Student: The target is acyl-CoA thioesterase from Actinomycetes.

Target sequence: MQRTEIPPAEFRHVYEFHLRFGDIDSQGHVNNVKFLGYLEDARLEMFHGDPVRKGEQPVRGMVISRHEIDYKAPLLPTVYPVRVETWVTEARAASFRLAYQVCDDDTVYATASSVLVAFDVEAGRLRRFTPEEREFIGRYLAPKE

Starting minibinder: VRIRLNQLGENEYLATIRFDDDDDDDYVYIYFRREDGKNVVNSVIVDSDNDEATATFSDDGVLHVRATFDGKEYEIEIPLQ

Computed backbone of the complex, before any changes:
Amino acid sequence: MQRTEIPPAEFRHVYEFHLRFGDIDSQGHVNNVKFLGYLEDARLEMFHGDPVRKGEQPVRGMVISRHEIDYKAPLLPTVYPVRVETWVTEARAASFRLAYQVCDDDTVYATASSVLVAFDVEAGRLRRFTPEEREFIGRYLAPKE
Amino acid sequence: VRIRLNQLGENEYLATIRFDDDDDDDYVYIYFRREDGKNVVNSVIVDSDNDEATATFSDDGVLHVRATFDGKEYEIEIPLQ
């Protein structure tokens, strides 16, 4: 069983959002499909939105080879923000793994992981991450041991 | 050796090959397309900076992979359709 220990806060990206009325299904909680959208929004902020706002280069050109998601608790309507906390669990020359937690201060609603592989969209081919991209990814990778 | 096949889009695929279960992993990624009923390798990369791999499909649809990790050579044949 995969360990669920999360890294110290300095290694986690935090994306905060509010539920939209349309996210709630007929049973009164967030539709499970919407969780993948929250993960995607968090990735876009982590790798594109936040860097651009800081005057840095975004990390571009990746394909996702695998998602895993576990639904831990129903996410009910709330006026308070919900978070996606995201960090790196493994980083290599051409790939890395993300871990996610969809939560608020009281509850973890879902946990997830993704495997991402570097891809040059313009050339249509696999690539390795640049040193700059590796430095960026490494900001979210807690030291082992 | 562990092998994973993912479909990335219509007629676009990623094969992932892991050669070592217990140590830091030696992964090879192979991006290929299916064109007119045949699989064609488009690009190959090793998930480390200094290692190399090649891959091609034979006429019978078998993926032939050759990789070198830290001077060790690996050769594997993977039947795909």

All structures and binding effects here are computed estimates that experiments would have to confirm.

How would you categorise the binder substitutions Y29K+I45R+D47S?

Tutor: As strongly affinity-reducing in the prediction, so the start remains the running best. Binder Y29 lies against target S95 and V117, and I45 against target L126, R127 and R128. Binder D47 hydrogen-bonds to S95 and the target backbone from A93 to S95. The variant cannot be placed reliably. Serine may be too short for those bonds, and the new positive charges may suit this arginine-rich site poorly.

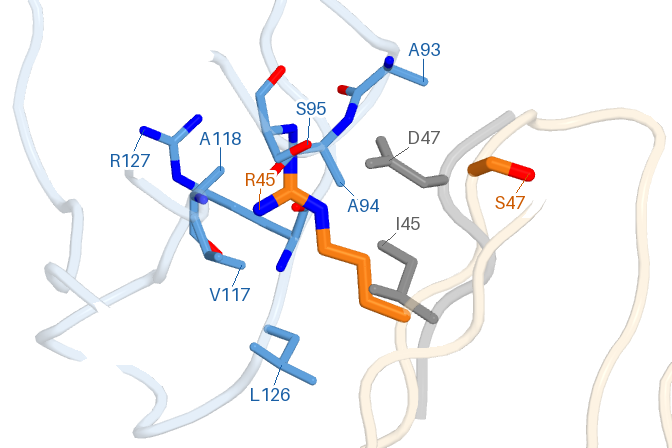
D47S and I45R overlaid on the earlier pose near target A93, A94, S95 and L126, with old side chains gray, new ones orange and target residues blue. The close-ups each come from a single predicted structure, whose polar contacts are dashed; the text goes by what most predictions agree on, which may be fewer bonds.

Student: Could N42I+I45V+V46A give the binder a tighter hold?

Tutor: Yes, a tighter hold is predicted, and this becomes the running best. All three sit in the binder's fourth strand. V45 trades contact with target R127 for A94, A46 keeps the backbone hydrogen bond to target R128, and position 42 still only grazes the target. Binder D47 gains a backbone-to-backbone bond with target A93. Smaller side chains may let the strand settle better, though no substitution earns the credit alone.

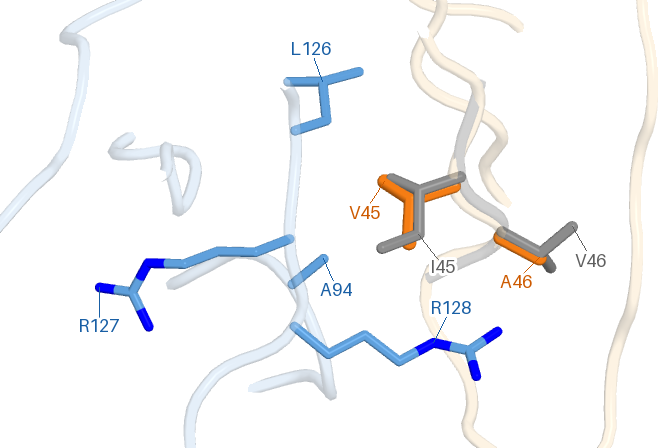
I45V and V46A beside target A94, L126, R127 and R128.

Student: How does R4S+N6D+I30V+D49N alter recognition of the target?

Tutor: Predicted recognition worsens. Neutral N49 loses the salt bridges that binder D49 makes to target R128 and R134, and D6 drops the hydrogen bond to the target's S65 backbone. These losses plausibly outweigh any relief from removing binder R4's positive charge beside target R66. Position 30 remains marginal.

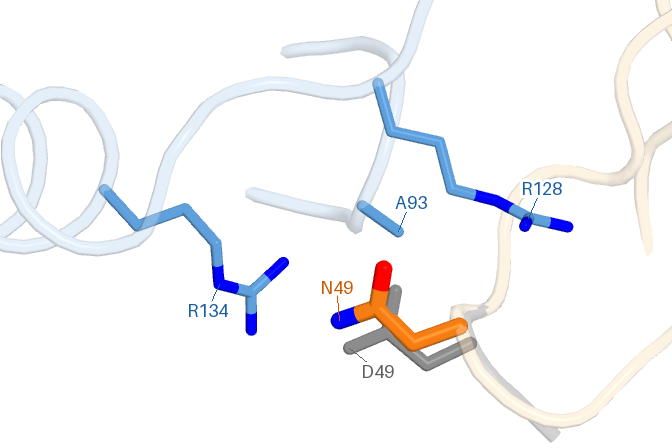
D49N with target A93, R128 and R134.

Student: Hypothetically, would I30L+S43D+A46G+D47F make binding worse or better?

Tutor: Much worse, by prediction, with no dependable binding arrangement. Phenylalanine cannot reproduce binder D47's side-chain hydrogen bonds, and aspartate at 43 probably cannot donate serine's bond to the target's L126 backbone. Glycine may also loosen the strand.

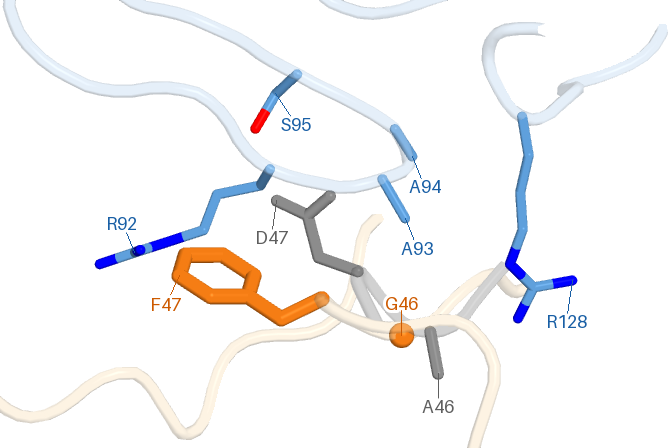
D47F and A46G near target R92, A93, A94, S95 and R128.

Student: Is R4Y+L14W+D23Y+D47E tolerated without loss of affinity?

Tutor: No, predicted affinity falls sharply and the binder's placement becomes uncertain. Glutamate keeps binder D47's charge but is longer, so it may overshoot the target's A93 to S95 backbone. Tryptophan could also crowd the spot where binder L14 meets target L126.

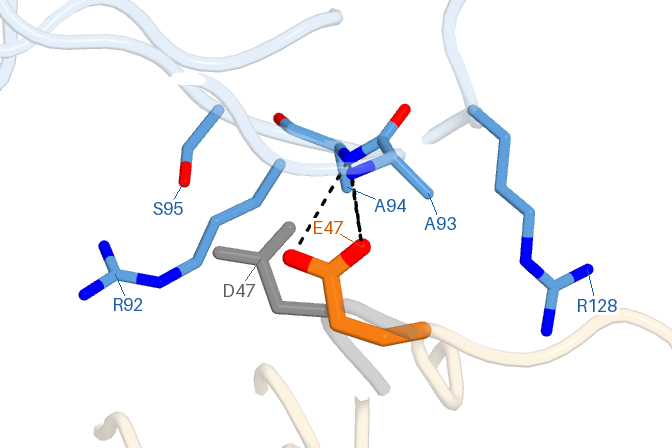
D47E near target R92, A93, A94 and S95.

Student: How would you classify the effect of D25G+Y27K+S48M+D49N on binding?

Tutor: Decreased, in the prediction. Binder Y27 rests against target R92, whereas K27 sets a like charge beside it. N49 again gives up the salt bridges to target R128 and R134. Binder positions 25 and 48 keep their backbone bonds to target R92 and R128, so the charge changes are the likelier cause.

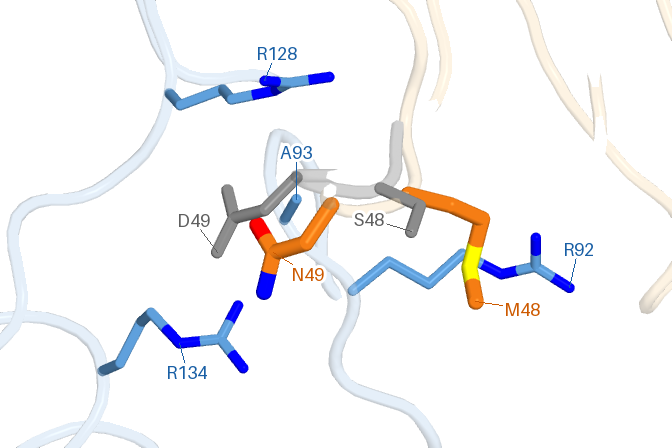
D49N and S48M with target R92, A93, R128 and R134.

Student: Which category fits N6Y+Y27L+D47H?

Tutor: Strongly affinity-reducing, as modelled, and no clear complex emerges. Histidine lacks the compact carboxylate that binder D47 offers the target backbone. Leucine also removes the ring beside target R92, and tyrosine may not fit where binder N6 bonds to target S65.

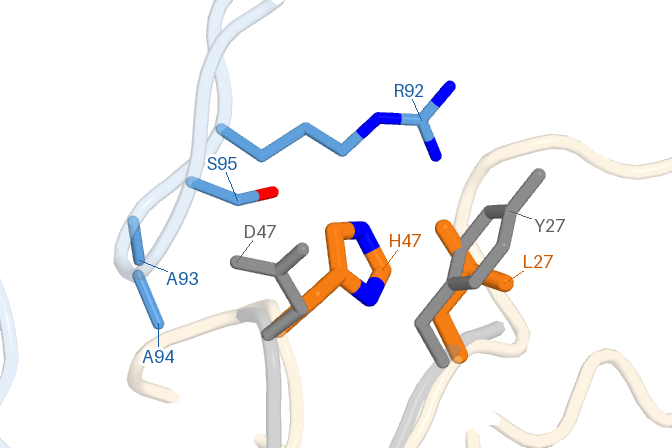
D47H and Y27L near target R92, A93, A94 and S95.

Student: Could R4Y+Y29S+D47L tighten the hold?

Tutor: No, a far looser hold is expected, without a trustworthy pose. Leucine is about aspartate's size, but its side chain cannot hydrogen-bond. Serine at binder position 29 probably leaves a gap over target S95 and V117, where the tyrosine ring lies.

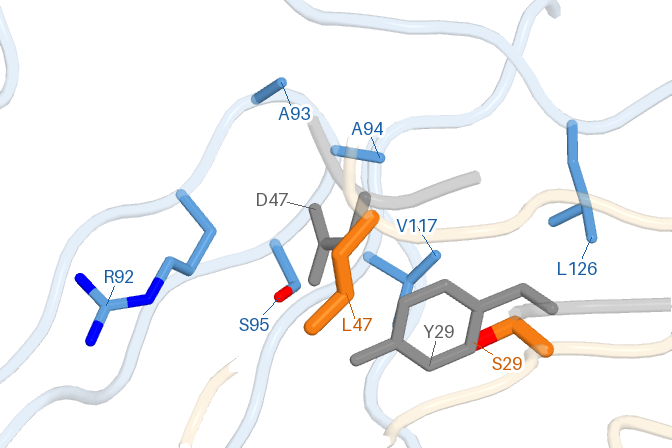
D47L and Y29S near target A93, A94, S95 and V117.

Student: What does N6T+K38R+D51S+D70N do to recognition?

Tutor: Predicted recognition improves, making this the running best. T6, in the binder's first strand, preserves the bond to the target's S65 backbone. S51, in the fifth strand, keeps its backbone bond to target R128 and adds a side-chain bond. Binder D24 gains a salt bridge to target R92, although D47 loses its backbone-to-backbone bond with A93. Binder positions 38 and 70 make no lasting contact. The new polar contacts may explain the gain, but no substitution is isolated.

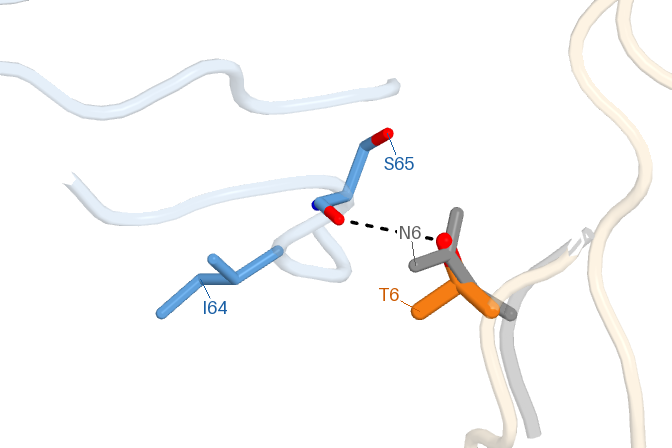
N6T beside target I64 and S65.

Student: Would S43A+S51D+K72R make this a worse binder or a better one?

Tutor: Far worse, the prediction says. A43 still touches target R125 but has no hydroxyl to bond with the L126 backbone, and D51 loses serine's extra bond to target R128. Binder D24's salt bridge and I42's backbone bond to target R125 also go, while position 72 stays clear. Earlier running bests carried D51, so I suspect the missing hydroxyl at 43 matters too.

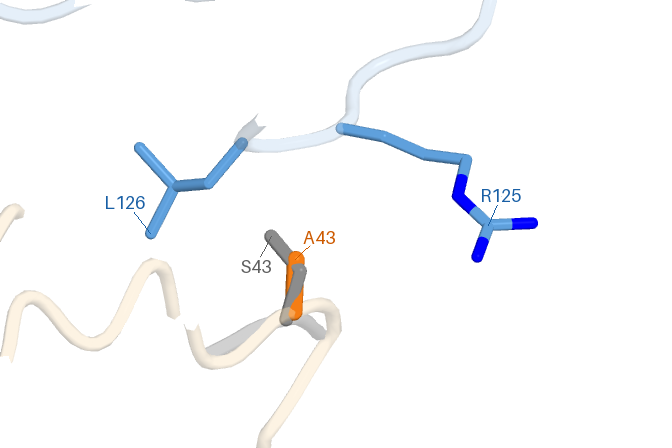
S43A beside target R125 and L126.

Student: Does the binder tolerate L14G+A46V+D49A?

Tutor: No, a large loss of affinity is predicted. Binder L14, in the second strand, lies against target S65 and L126, and glycine has no side chain to fill that space. A49 forfeits the salt bridge to target R134, while V46 keeps its backbone bond. New contacts from binder T16 to target S65 and D25 to R92 apparently cannot compensate.

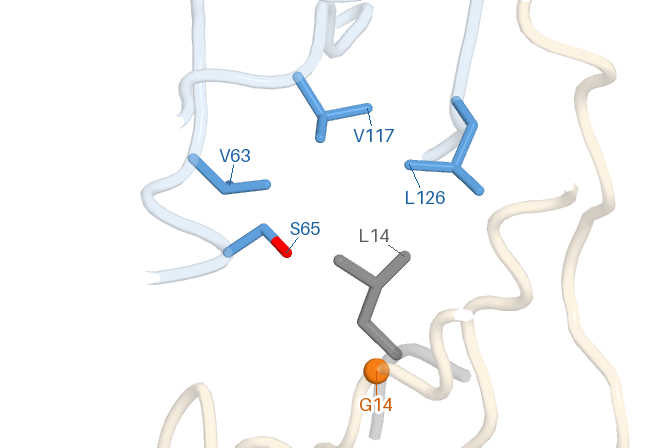
L14G with target V63, S65, V117 and L126.

Student: With L8N+L14F+Y31W, is binding increased, decreased or unchanged?

Tutor: Greatly decreased, as computed. Polar N8 loses leucine's hydrophobic contact with target V63. F14 reaches further, adding target V63 and V117, and W31 still covers target F119 and L126. Yet binder D24's salt bridge and I42's backbone bond disappear, so the larger rings may shift the binder on the site.

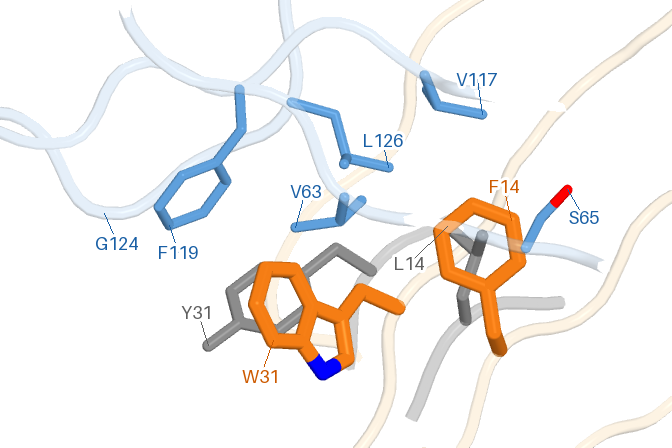
L14F and Y31W with target V63, V117, F119 and L126.

Student: Where would you place T6H+L14F+D25M+S48R, as enhancing, reducing or neutral?

Tutor: Strongly affinity-reducing, by prediction. H6, M25 and R48 retain their hydrogen bonds to target S65, R92 and R128, and F14 again spreads its contacts. Binder D24 loses its salt bridge, and V45 shifts from target R128 to R127. The added positive charge near R128 may hurt, but the contacts do not fully explain so large a drop.

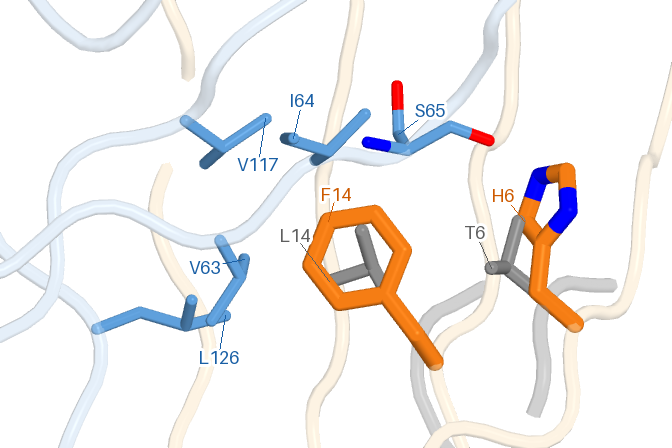
L14F and T6H with target V63, S65, V117 and L126.

Student: Might L8E+S43T+A46G grip the target more tightly?

Tutor: No, the modelled hold is looser. Charged E8 only brushes target V63, where leucine sits snugly. T43 keeps a hydroxyl and the bond to the target's L126 backbone, and G46 keeps its backbone bond to R128. Binder I42 loses its bond to target R125. The weakened hydrophobic contact is a plausible contributor.

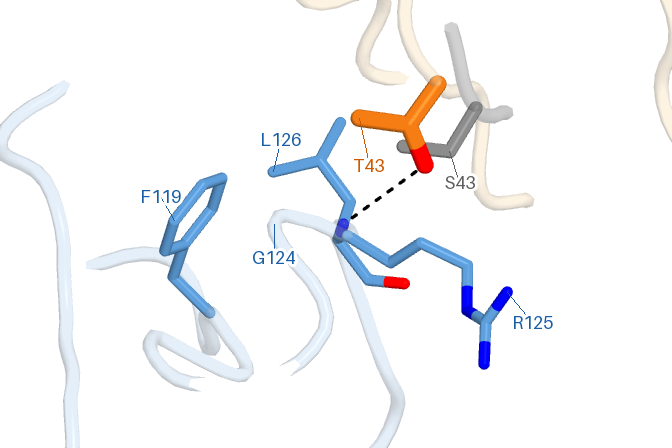
S43T with target F119, G124, R125 and L126.

Student: How does recognition change with L14T+V45S+D49Q?

Tutor: It worsens greatly in the prediction, which offers no reliable pose. Binder L14 and V45 both contact target L126, and small polar replacements probably cover that leucine poorly. Glutamine also lacks the charge that binder D49 pairs with target R134.

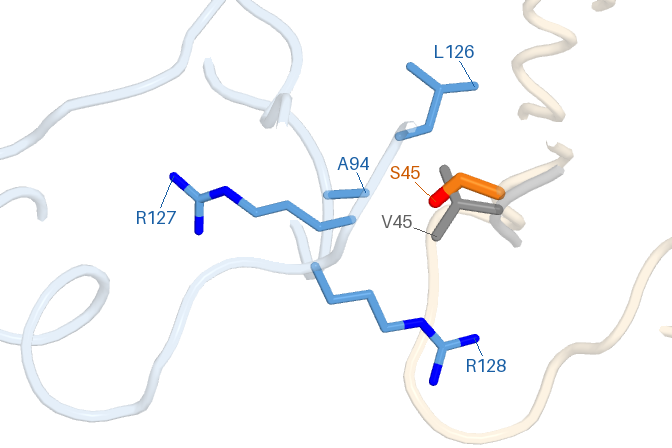
V45S near target A94, L126, R127 and R128.

Student: Would L14W+A46F+D49F be better or worse for binding?

Tutor: Much worse is the expectation, and the binder finds no convincing position. Tryptophan may overfill binder L14's space by target S65 and L126, and phenylalanine at 46 might disturb the strand beside target R128. F49 cannot form a salt bridge.

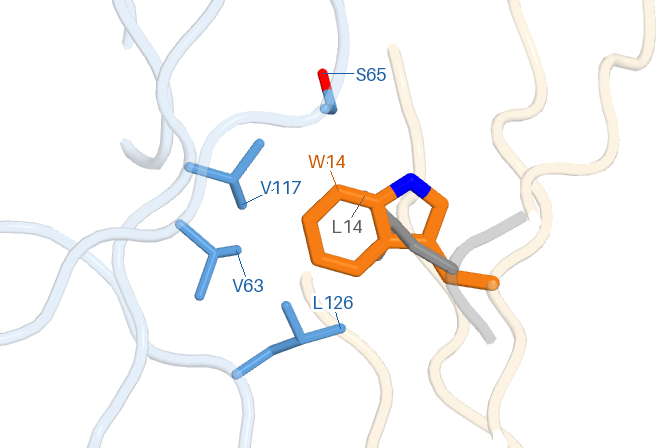
L14W near target V63, S65, V117 and L126.

Student: Is affinity preserved with R4E+L14A+V45A+S51D?

Tutor: No, predicted affinity drops steeply and the pose is unresolved. Glutamate at binder position 4 could in principle attract target R66. However, the alanines trim the hydrophobic cover around target L126, and D51 removes the hydroxyl that bonds to target R128. Any benefit from the charge reversal is hidden.

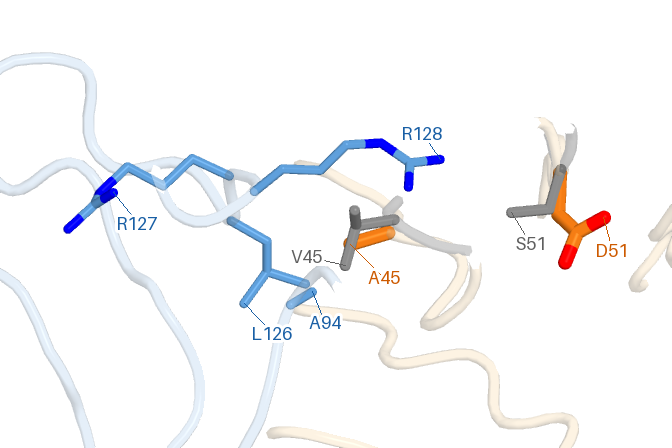
V45A and S51D near target A94, L126, R127 and R128.

Student: How do you classify L8V+D24V+A46R+S51N?

Tutor: Predicted binding is greatly decreased. V8 still meets target V63, but V24 loses the salt bridge to target R92, though binder D25 picks one up. N51 keeps only the backbone bond to target R128. R46 keeps its backbone bond too, yet binder V45 leaves target A94 and R128, and D47 loses its bond to the A93 backbone. The bulky, positive arginine may unsettle this strand.

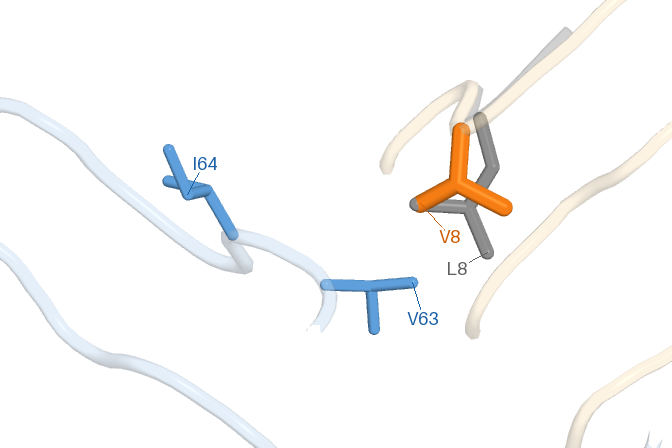
L8V beside target V63 and I64.

Student: Which design comes out best overall?

Tutor: The one combining N42I+I45V+V46A with N6T+K38R+D51S+D70N. It is predicted to bind better than the start, and its interface is modelled with confidence.

Its sequence: VRIRLTQLGENEYLATIRFDDDDDDDYVYIYFRREDGRNVVISVVADSDNSEATATFSDDGVLHVRATFNGKEYEIEIPLQ

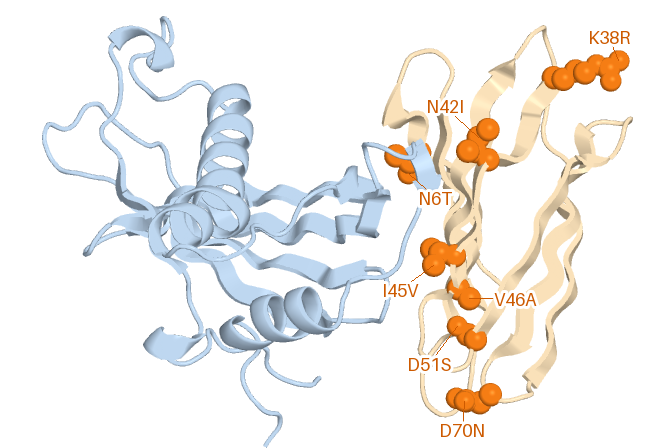
The final complex, with the target pale blue, the binder pale orange and side chains that differ from the start as orange spheres.

Student: What does this target want from a binder?

Tutor: The predictions favor a binder whose fourth strand and following loop hydrogen-bond along target R125 to R128. They favor aspartate at binder position 47, facing target A93 to S95: every design replacing it loses a reliable pose, even with glutamate. The same strand does best with a hydroxyl at 43, valine at 45 and alanine at 46.

Around target V63, V117, F119 and L126, the favored binder has leucines at 8 and 14 and tyrosines at 29 and 31. Both smaller and larger residues at 14 appear only in poorer designs. At the edges, it offers T6 to target S65, D24 and Y27 to R92, D49 to R134, and S51 to R128.

The predictions argue against adding positive charge near the target's arginines, neutralising binder D49, putting polar groups into the hydrophobic contacts, or adding bulk merely to touch more surface. Since the substitutions always come in groups, each preference is an inference from the overall pattern.